# Sequence edits in a minibinder against a ferric siderophore reductase

The target was the FAD-binding FR-type domain of the ferric siderophore reductase from Shewanella frigidimarina.

Target sequence: SPTRLTYISDIIEISPYLRRLVLSGEQLANFPADQQGAYVKVLIPQPGETTVNMTLTGPNAAIKRSYTIREFDPVRGQLSLDFVINKHTGPATDWAKLANVGDTVAIAGPGPLKMNRFD

Starting minibinder, 76 residues: NEELAQLLADIIYYASEEDYKKTTKAMKGAYKAMGGKDKEYKKLLKLYIKSDDDDEAKKSALLQIIDMITNKVLAQ

Here is the predicted structure of the unmutated complex.
């Protein structure tokens, strides 16, 4: 799957435990529409790192976490993902709590759907 | 409702870790917290449990469950 660089264009506080991050950027122009319910992998920097890690495999690979596509707006090229905050600890939730508008976010996917492995 | 908002967070968190057993447990908790009478929710929960981990139906059920709970949290 291609890896896309995006940036956070909006942050919406859904509840004390949930932040909606709206991702934008040129590399979302060809993001497939009609992928409601599909997952993307968000590439999370290791704790203490500020640079985006685009590495998908190997000992220095990014931390990957699966996020359900809440919405993709193909007119604006905007992808919305919901992140947990203030309930759990971990690299993704800790990162999301501190994220700001303008931050770069690398994503991979959407992942393949395996409905017809056998015909 | 604070309990429901926390259960929604659990569902999203465990799904992000691909922990389908804990996701299911949290979905069952949310069903009970919403009164335990929503037939559409129960249908989606059964579909989620029955579906293979990579199945589009499992992912669709998850999204629909998240939408239903989110709408209730926001209505409060």

All structures and outcomes described here were computed by a model, not measured in an experiment.

## Round 1: Q6M

The edit Q6M, in helix 1 of the binder, probably scored below the starting design, which remained the parent sequence. Gln6 had lain against target Tyr17 and Lys87 and formed a hydrogen bond to the tyrosine. Methionine kept both neighbors but, having no amide, gave up the bond. One edit could not establish whether that loss mattered.

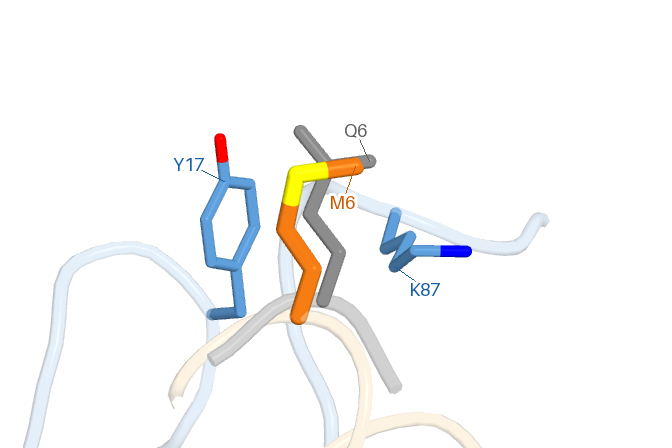
Q6M beside target Tyr17 and Lys87, with the old side chain in gray, the new one in orange and target residues in blue. Only one of the repeated predictions is pictured each time, with dashes for its possible hydrogen bonds; only those that persist from model to model count as bonds in the text.

## Round 2: Q6E

Q6E was also probably disfavored by the calculation and was dropped. Glutamate preserved the hydrogen bond to target Tyr17 and the packing against Tyr17 and Lys87, so the local contacts did not explain the result. The binder shifted, however, and its Leu63 lost contact with target Gly37 and Thr68.

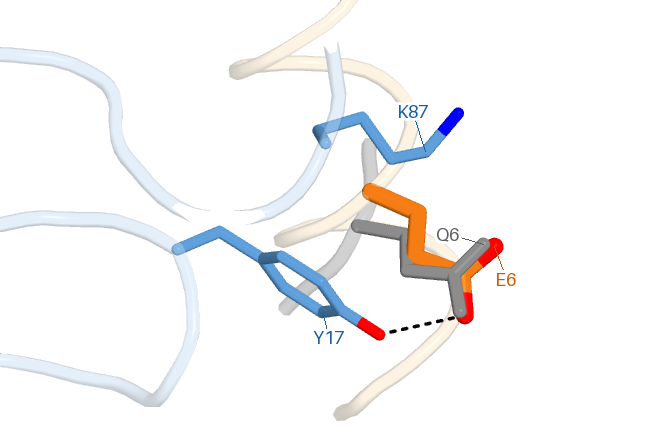
Q6E with target Tyr17 and Lys87.

## Round 3: D67W

D67W, in helix 4, scored about level with the parent sequence and was not kept. Binder Asp67 had formed a salt bridge with target Arg70, whereas tryptophan rested against that arginine. The new packing, or contacts gained elsewhere, may have offset the loss of the charge pair.

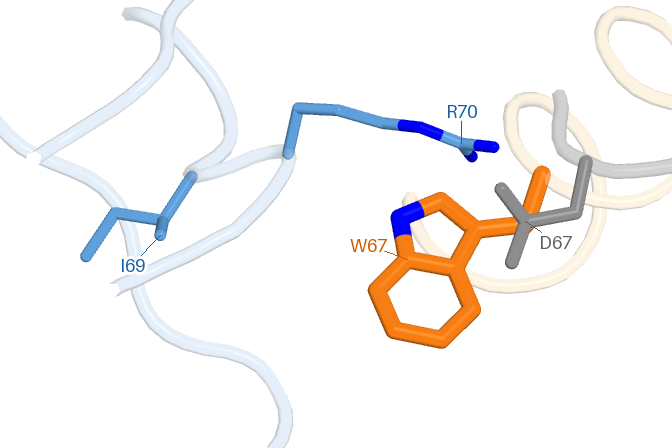
D67W with target Ile69 and Arg70.

## Round 4: T70L

The calculation was indifferent to T70L, and the parent sequence stood. Binder Thr70, in helix 4, had only grazed target Ile14 and Arg70. The larger leucine made fuller contact with the arginine and the binder shifted, without any evident benefit.

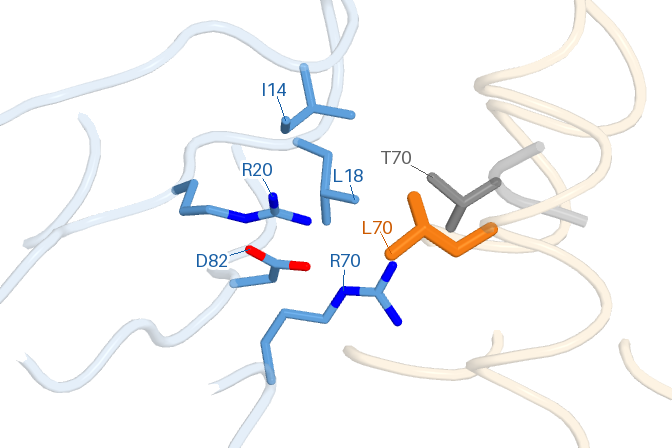
T70L with target Ile14, Leu18, Arg20, Arg70 and Asp82.

## Round 5: I12V

I12V scored above the parent sequence and replaced it. Both isoleucine and valine at this helix 1 position sat against Leu18 and Val84, a hydrophobic patch on the target's strands. With the shorter side chain the binder moved, bringing its Ala9 against target Tyr17 and the backbone of its Ala15 into a hydrogen bond with target Tyr39. Removing one carbon may have let the helix settle more comfortably while still covering the patch.

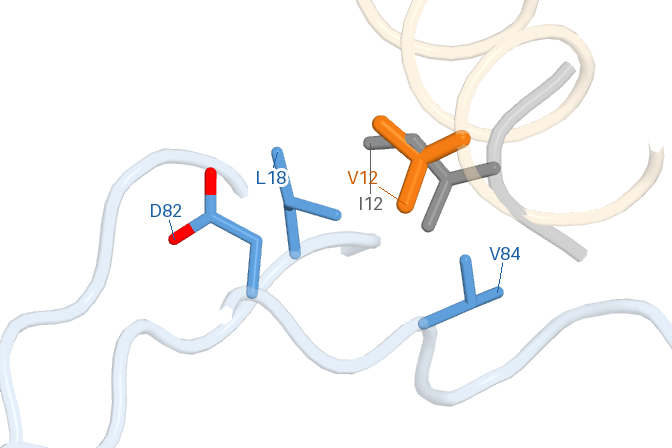
I12V with target Leu18, Asp82 and Val84.

## Round 6: I66L

By the model, I66L made the design far more likely to bind, and it joined I12V in the parent sequence. Binder Ile66, in helix 4, had scarcely reached target Arg70, whereas leucine packed against both Thr68 and Arg70. In helix 1, Tyr13 gained contact with target Thr93, and Ser16 recovered two contacts seen in the starting design: a main-chain hydrogen bond with target Ser66 and packing against Tyr67. Leucine has the same size as isoleucine but branches farther from the backbone, so the gain plausibly came from a shape that seated both helices better.

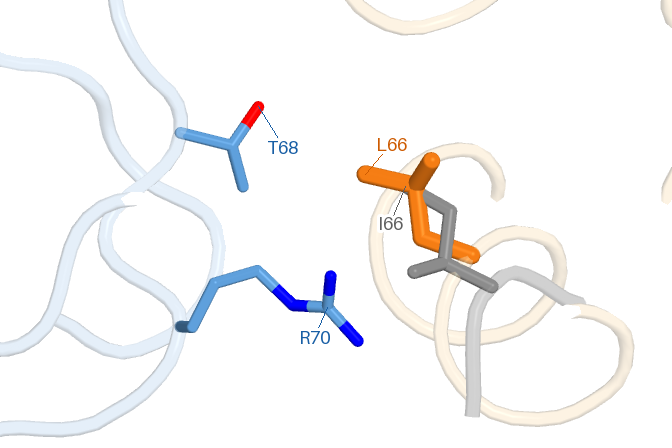
I66L with target Thr68 and Arg70.

## Round 7: Y13T

Y13T scored much like the parent sequence and was not retained. The ring of binder Tyr13 had rested on target His88 and Thr93, while the small threonine only brushed Val84. The binder shifted, losing further contacts with target His88 but gaining others with Lys87 and Tyr39, which may have compensated for the missing ring.

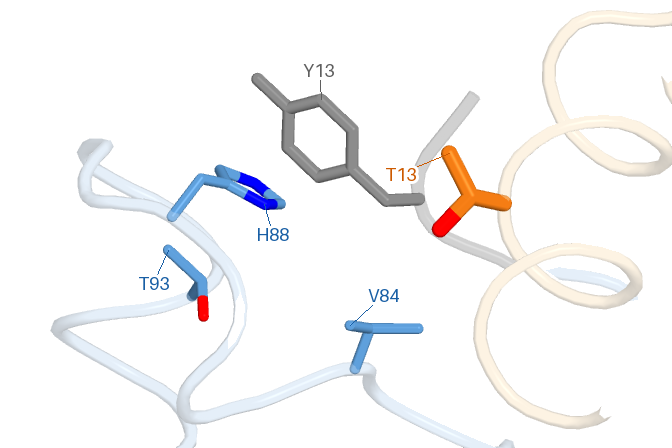
Y13T with target Val84, His88 and Thr93.

## Round 8: A9M/D10R/S16Q

The combination A9M/D10R/S16Q, all in helix 1, scored far below the parent sequence and was discarded. Met9 kept alanine's contact with target Val84 and added Tyr17. Asp10 had formed a salt bridge with target Lys87 and a hydrogen bond with His88, but Arg10 found no lasting partner. Gln16 stayed against target Tyr67, exchanging serine's main-chain bond with Ser66 for hydrogen bonds to Thr68 and Lys114 as the binder moved.

Placing a positive charge near a lysine was a plausible cause, as was extra bulk at two small positions. The edits came together, so none could be blamed individually.

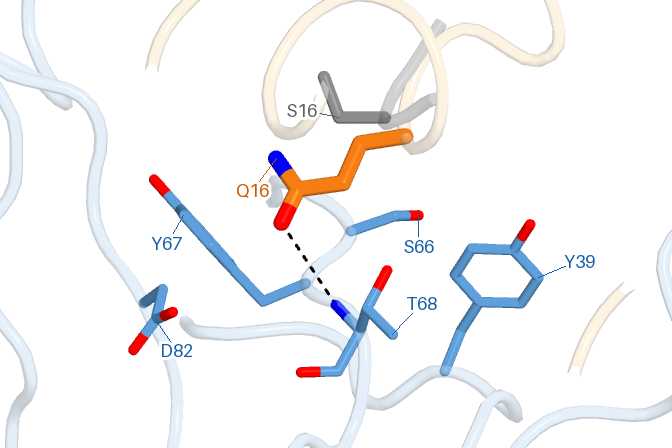
S16Q with target Tyr39, Ser66, Tyr67, Thr68 and Asp82, the old binder superimposed on the new pose.

## Round 9: A5D/L63M/L66K

The calculation strongly disfavored A5D/L63M/L66K, leaving the parent sequence in place. In helix 1, Asp5 retained alanine's contact with target Tyr17 and added a hydrogen bond to Ser15. In helix 4, Leu63 had covered target Gln36, Gly37, Thr68 and Arg70, but methionine lay against target Ser66 instead. Binder Lys66 lost leucine's packing with target Thr68 and Arg70 and made no stable contact in the shifted complex. A lysine near that arginine may have driven the helix away, although its effect was not isolated.

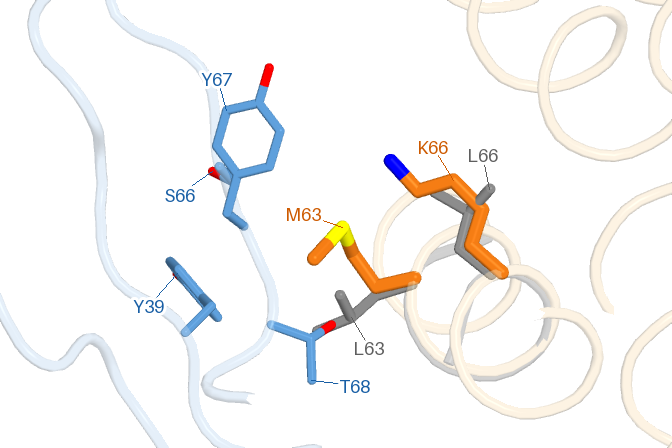
L63M/L66K with target Tyr39, Ser66, Tyr67 and Thr68, the old binder superimposed on the new pose.

## Round 10: Q6E

Q6E, now made on the parent sequence carrying I12V/I66L, was neither favored nor disfavored and was not kept. Glutamate still lay against target Tyr17 and Lys87 but lacked glutamine's hydrogen bond to Tyr17. In round 2 it had kept that bond and probably scored lower, so the bond alone did not account for the outcomes at this position.

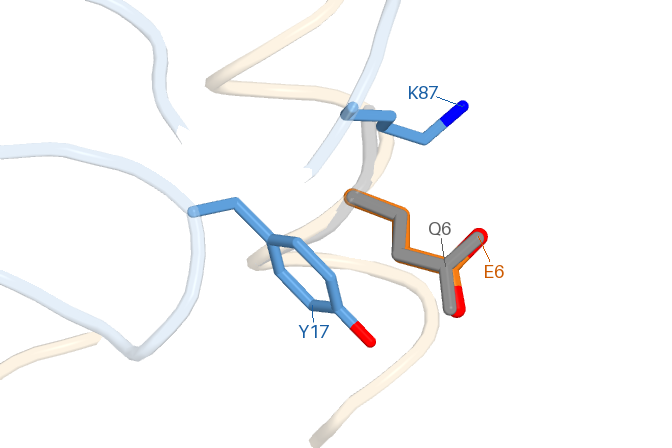
Q6E beside target Tyr17 and Lys87.

## Round 11: E2V

With E2V the design was about as likely to bind as before, by the model, and the edit was set aside. Binder Glu2, at the start of helix 1, had both hydrogen-bonded to and rested against target Tyr17, which valine hardly reached. Helix ends are often mobile and exposed to water, which may explain why these contacts were dispensable.

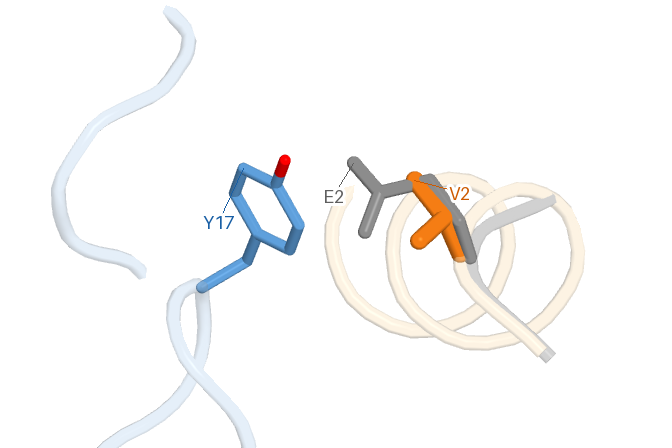
E2V with target Tyr17.

## Round 12: L63Y

L63Y scored slightly above the parent sequence and was carried forward. Tyrosine met the same target residues as leucine had: Gln36, Gly37, Thr68 and Arg70. A flat ring with a polar hydroxyl may have suited this largely polar surface a little better. Some contacts were lost elsewhere, including that between binder Leu66 and target Arg70.

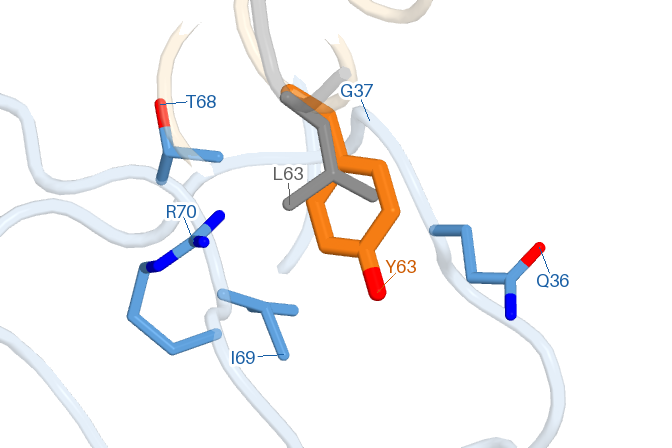
L63Y with target Gln36, Gly37, Thr68, Ile69 and Arg70.

## Round 13: Y13F/K25N/D55S

Y13F/K25N/D55S was slightly favored by the calculation, and all three edits entered the parent sequence. Binder Phe13 lay against target His88 and Thr93 just as tyrosine had, so that packing did not need the hydroxyl. Binder positions 25, in helix 2, and 55, in a loop, had no persistent contact with the target before or after. The contacts offered no explanation for the small gain, and no single edit could be credited.

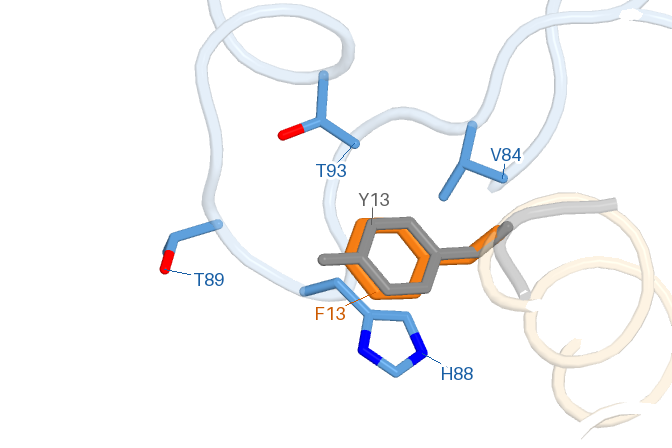
Y13F with target Val84, His88, Thr89 and Thr93.

## Round 14: N71D

N71D made no appreciable difference to the calculation and was not adopted. Neither asparagine nor aspartate at this helix 4 position engaged the target consistently, so the added negative charge apparently had nothing to pair with.

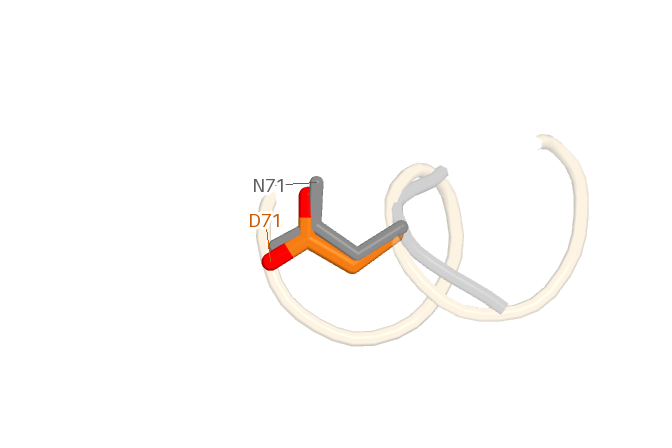
N71D, with no target residue near enough to be drawn.

## Round 15: V73Y

By the model, V73Y left the design slightly less likely to bind, and it was rejected. Binder Val73, near the end of helix 4, had lightly touched target Ile14 and Ser15, while tyrosine held no contact despite its greater reach. Elsewhere, binder Phe13 parted from target Thr93 and binder Tyr63 from target Gln36, so the small cost may have been indirect.

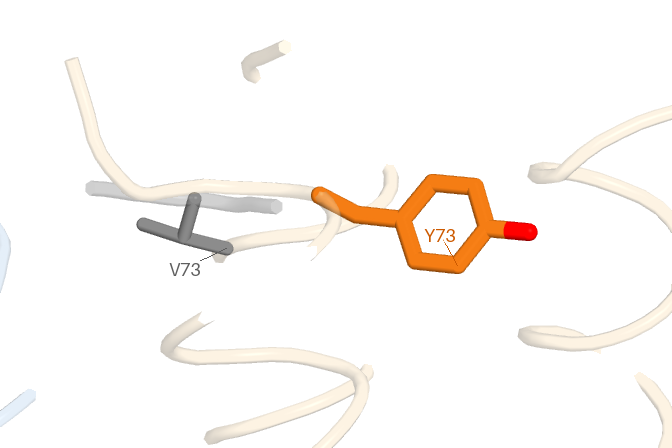
V73Y, with the old binder superimposed on the new pose and no target residue near enough to be drawn.

## Round 16: F13S

F13S scored below the parent sequence, which kept its phenylalanine. Serine still touched target His88 but no longer reached Thr93. The loss of nonpolar surface was a plausible cause, but threonine had been tolerated here in round 7, so a ring was not always required. Threonine's extra methyl group, the shift that accompanied it or the different parent sequence might have accounted for the contrast.

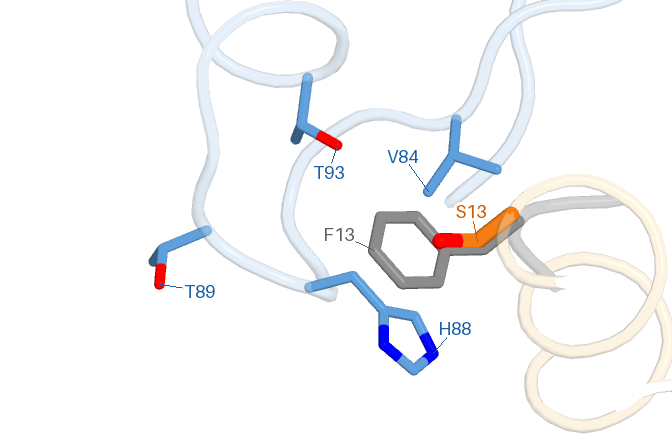
F13S with target Val84, His88, Thr89 and Thr93.

## Round 17: F13Y

The reversal F13Y scored on a par with the parent sequence, and Phe13 stayed. Either ring packed against target His88 and Thr93. Tested alone, the hydroxyl mattered little, which suggested that its removal had not by itself produced the slight gain of round 13.

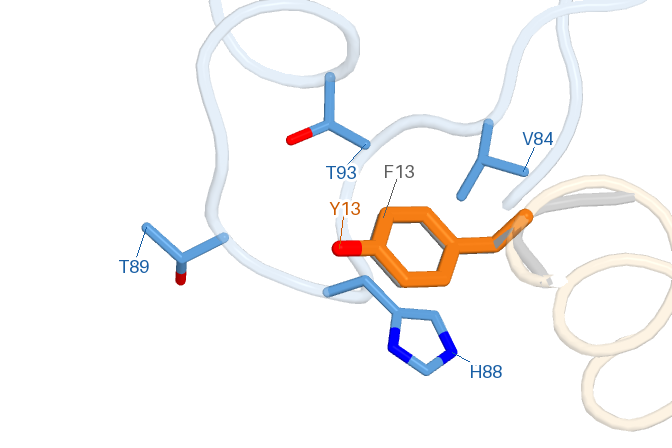
F13Y with target Val84, His88, Thr89 and Thr93.

## Round 18: Q6Y

The calculation disfavored Q6Y, and the parent sequence was unchanged. Tyrosine remained against target Tyr17 and Lys87 without glutamine's hydrogen bond. Binder Glu2 and Ala5 also ceased to pack against target Tyr17, and binder Phe13 lost target Thr93. The bulky ring may have disturbed the seating of helix 1, although similar losses around Tyr17 had carried no penalty in round 10.

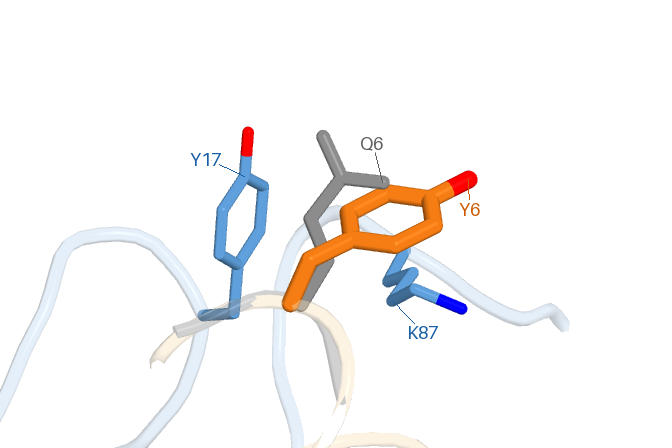
Q6Y with target Tyr17 and Lys87.

## Round 19: A5I

A5I scored about the same as the parent sequence and was not taken up. Isoleucine, like alanine, lay against target Tyr17. Binder Glu2 lost its contacts with that tyrosine, while binder Gln6 gained a hydrogen bond to target Lys87. The larger side chain seemed to rearrange the start of helix 1 without improving its fit.

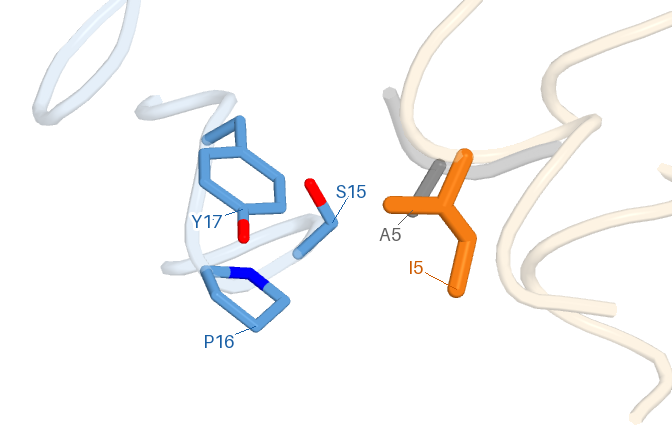
A5I with target Ser15, Pro16 and Tyr17.

## The final design

The best design was the one reached in round 13, carrying I12V/Y13F/K25N/D55S/L63Y/I66L. It scored far above the starting design, and its interface was predicted with confidence.

Final sequence: NEELAQLLADIVFYASEEDYKKTTNAMKGAYKAMGGKDKEYKKLLKLYIKSDDDSEAKKSALYQILDMITNKVLAQ

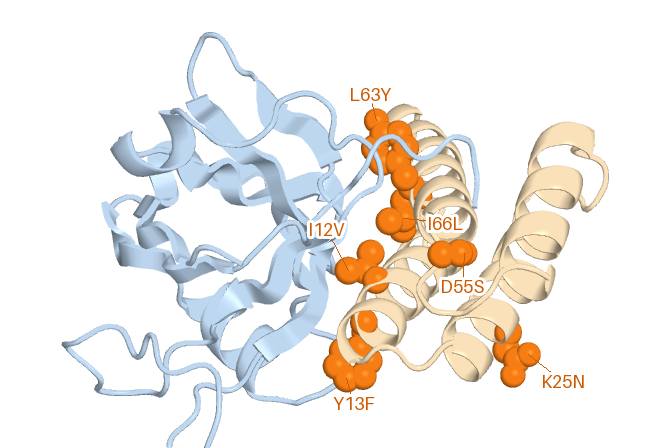
The whole final complex, with the target in pale blue, the binder in pale orange and the side chains that differ from the start as orange spheres.

## What the predictions favored against this target

The modelled interface rested mainly on binder helices 1 and 4, and the clearest gains came from small changes in hydrophobic shape. The predictions favored valine over isoleucine at position 12, against target Leu18 and Val84, and strongly favored leucine over isoleucine at position 66, against target Thr68. Tyrosine was slightly preferred to leucine at position 63, across target Gln36, Gly37, Thr68 and Arg70. At position 13, phenylalanine and tyrosine served equally against target His88 and Thr93, and threonine was tolerated in an earlier parent sequence.

Polar contacts surrounded this packing. Glutamine at binder position 6, beside target Tyr17 and Lys87, was never bettered. The final design also kept Asp10 paired with target Lys87 and His88, Ser16 bonded through its main chain to target Ser66, Glu18 paired with target Lys41, and Asp67 paired with target Arg70. Their individual worth was less certain: Asp10 and Ser16 were edited only as part of a group, Glu18 was never edited, and Asp67 could give way to tryptophan without evident cost.

The predictions argued against serine at position 13 and against tyrosine, and probably methionine, at position 6. Edits at the peripheral binder positions 2, 5, 70, 71 and 73 brought no gain when made alone. The two most disfavored combinations each included a new positive charge at a position that had faced target Lys87 or Arg70, a pattern worth avoiding even though it was not tested separately. Overall, the predictions favored closely fitting nonpolar side chains at positions 12 and 66, aromatic rings at 13 and 63, and neutral or acidic residues opposite the target's basic side chains.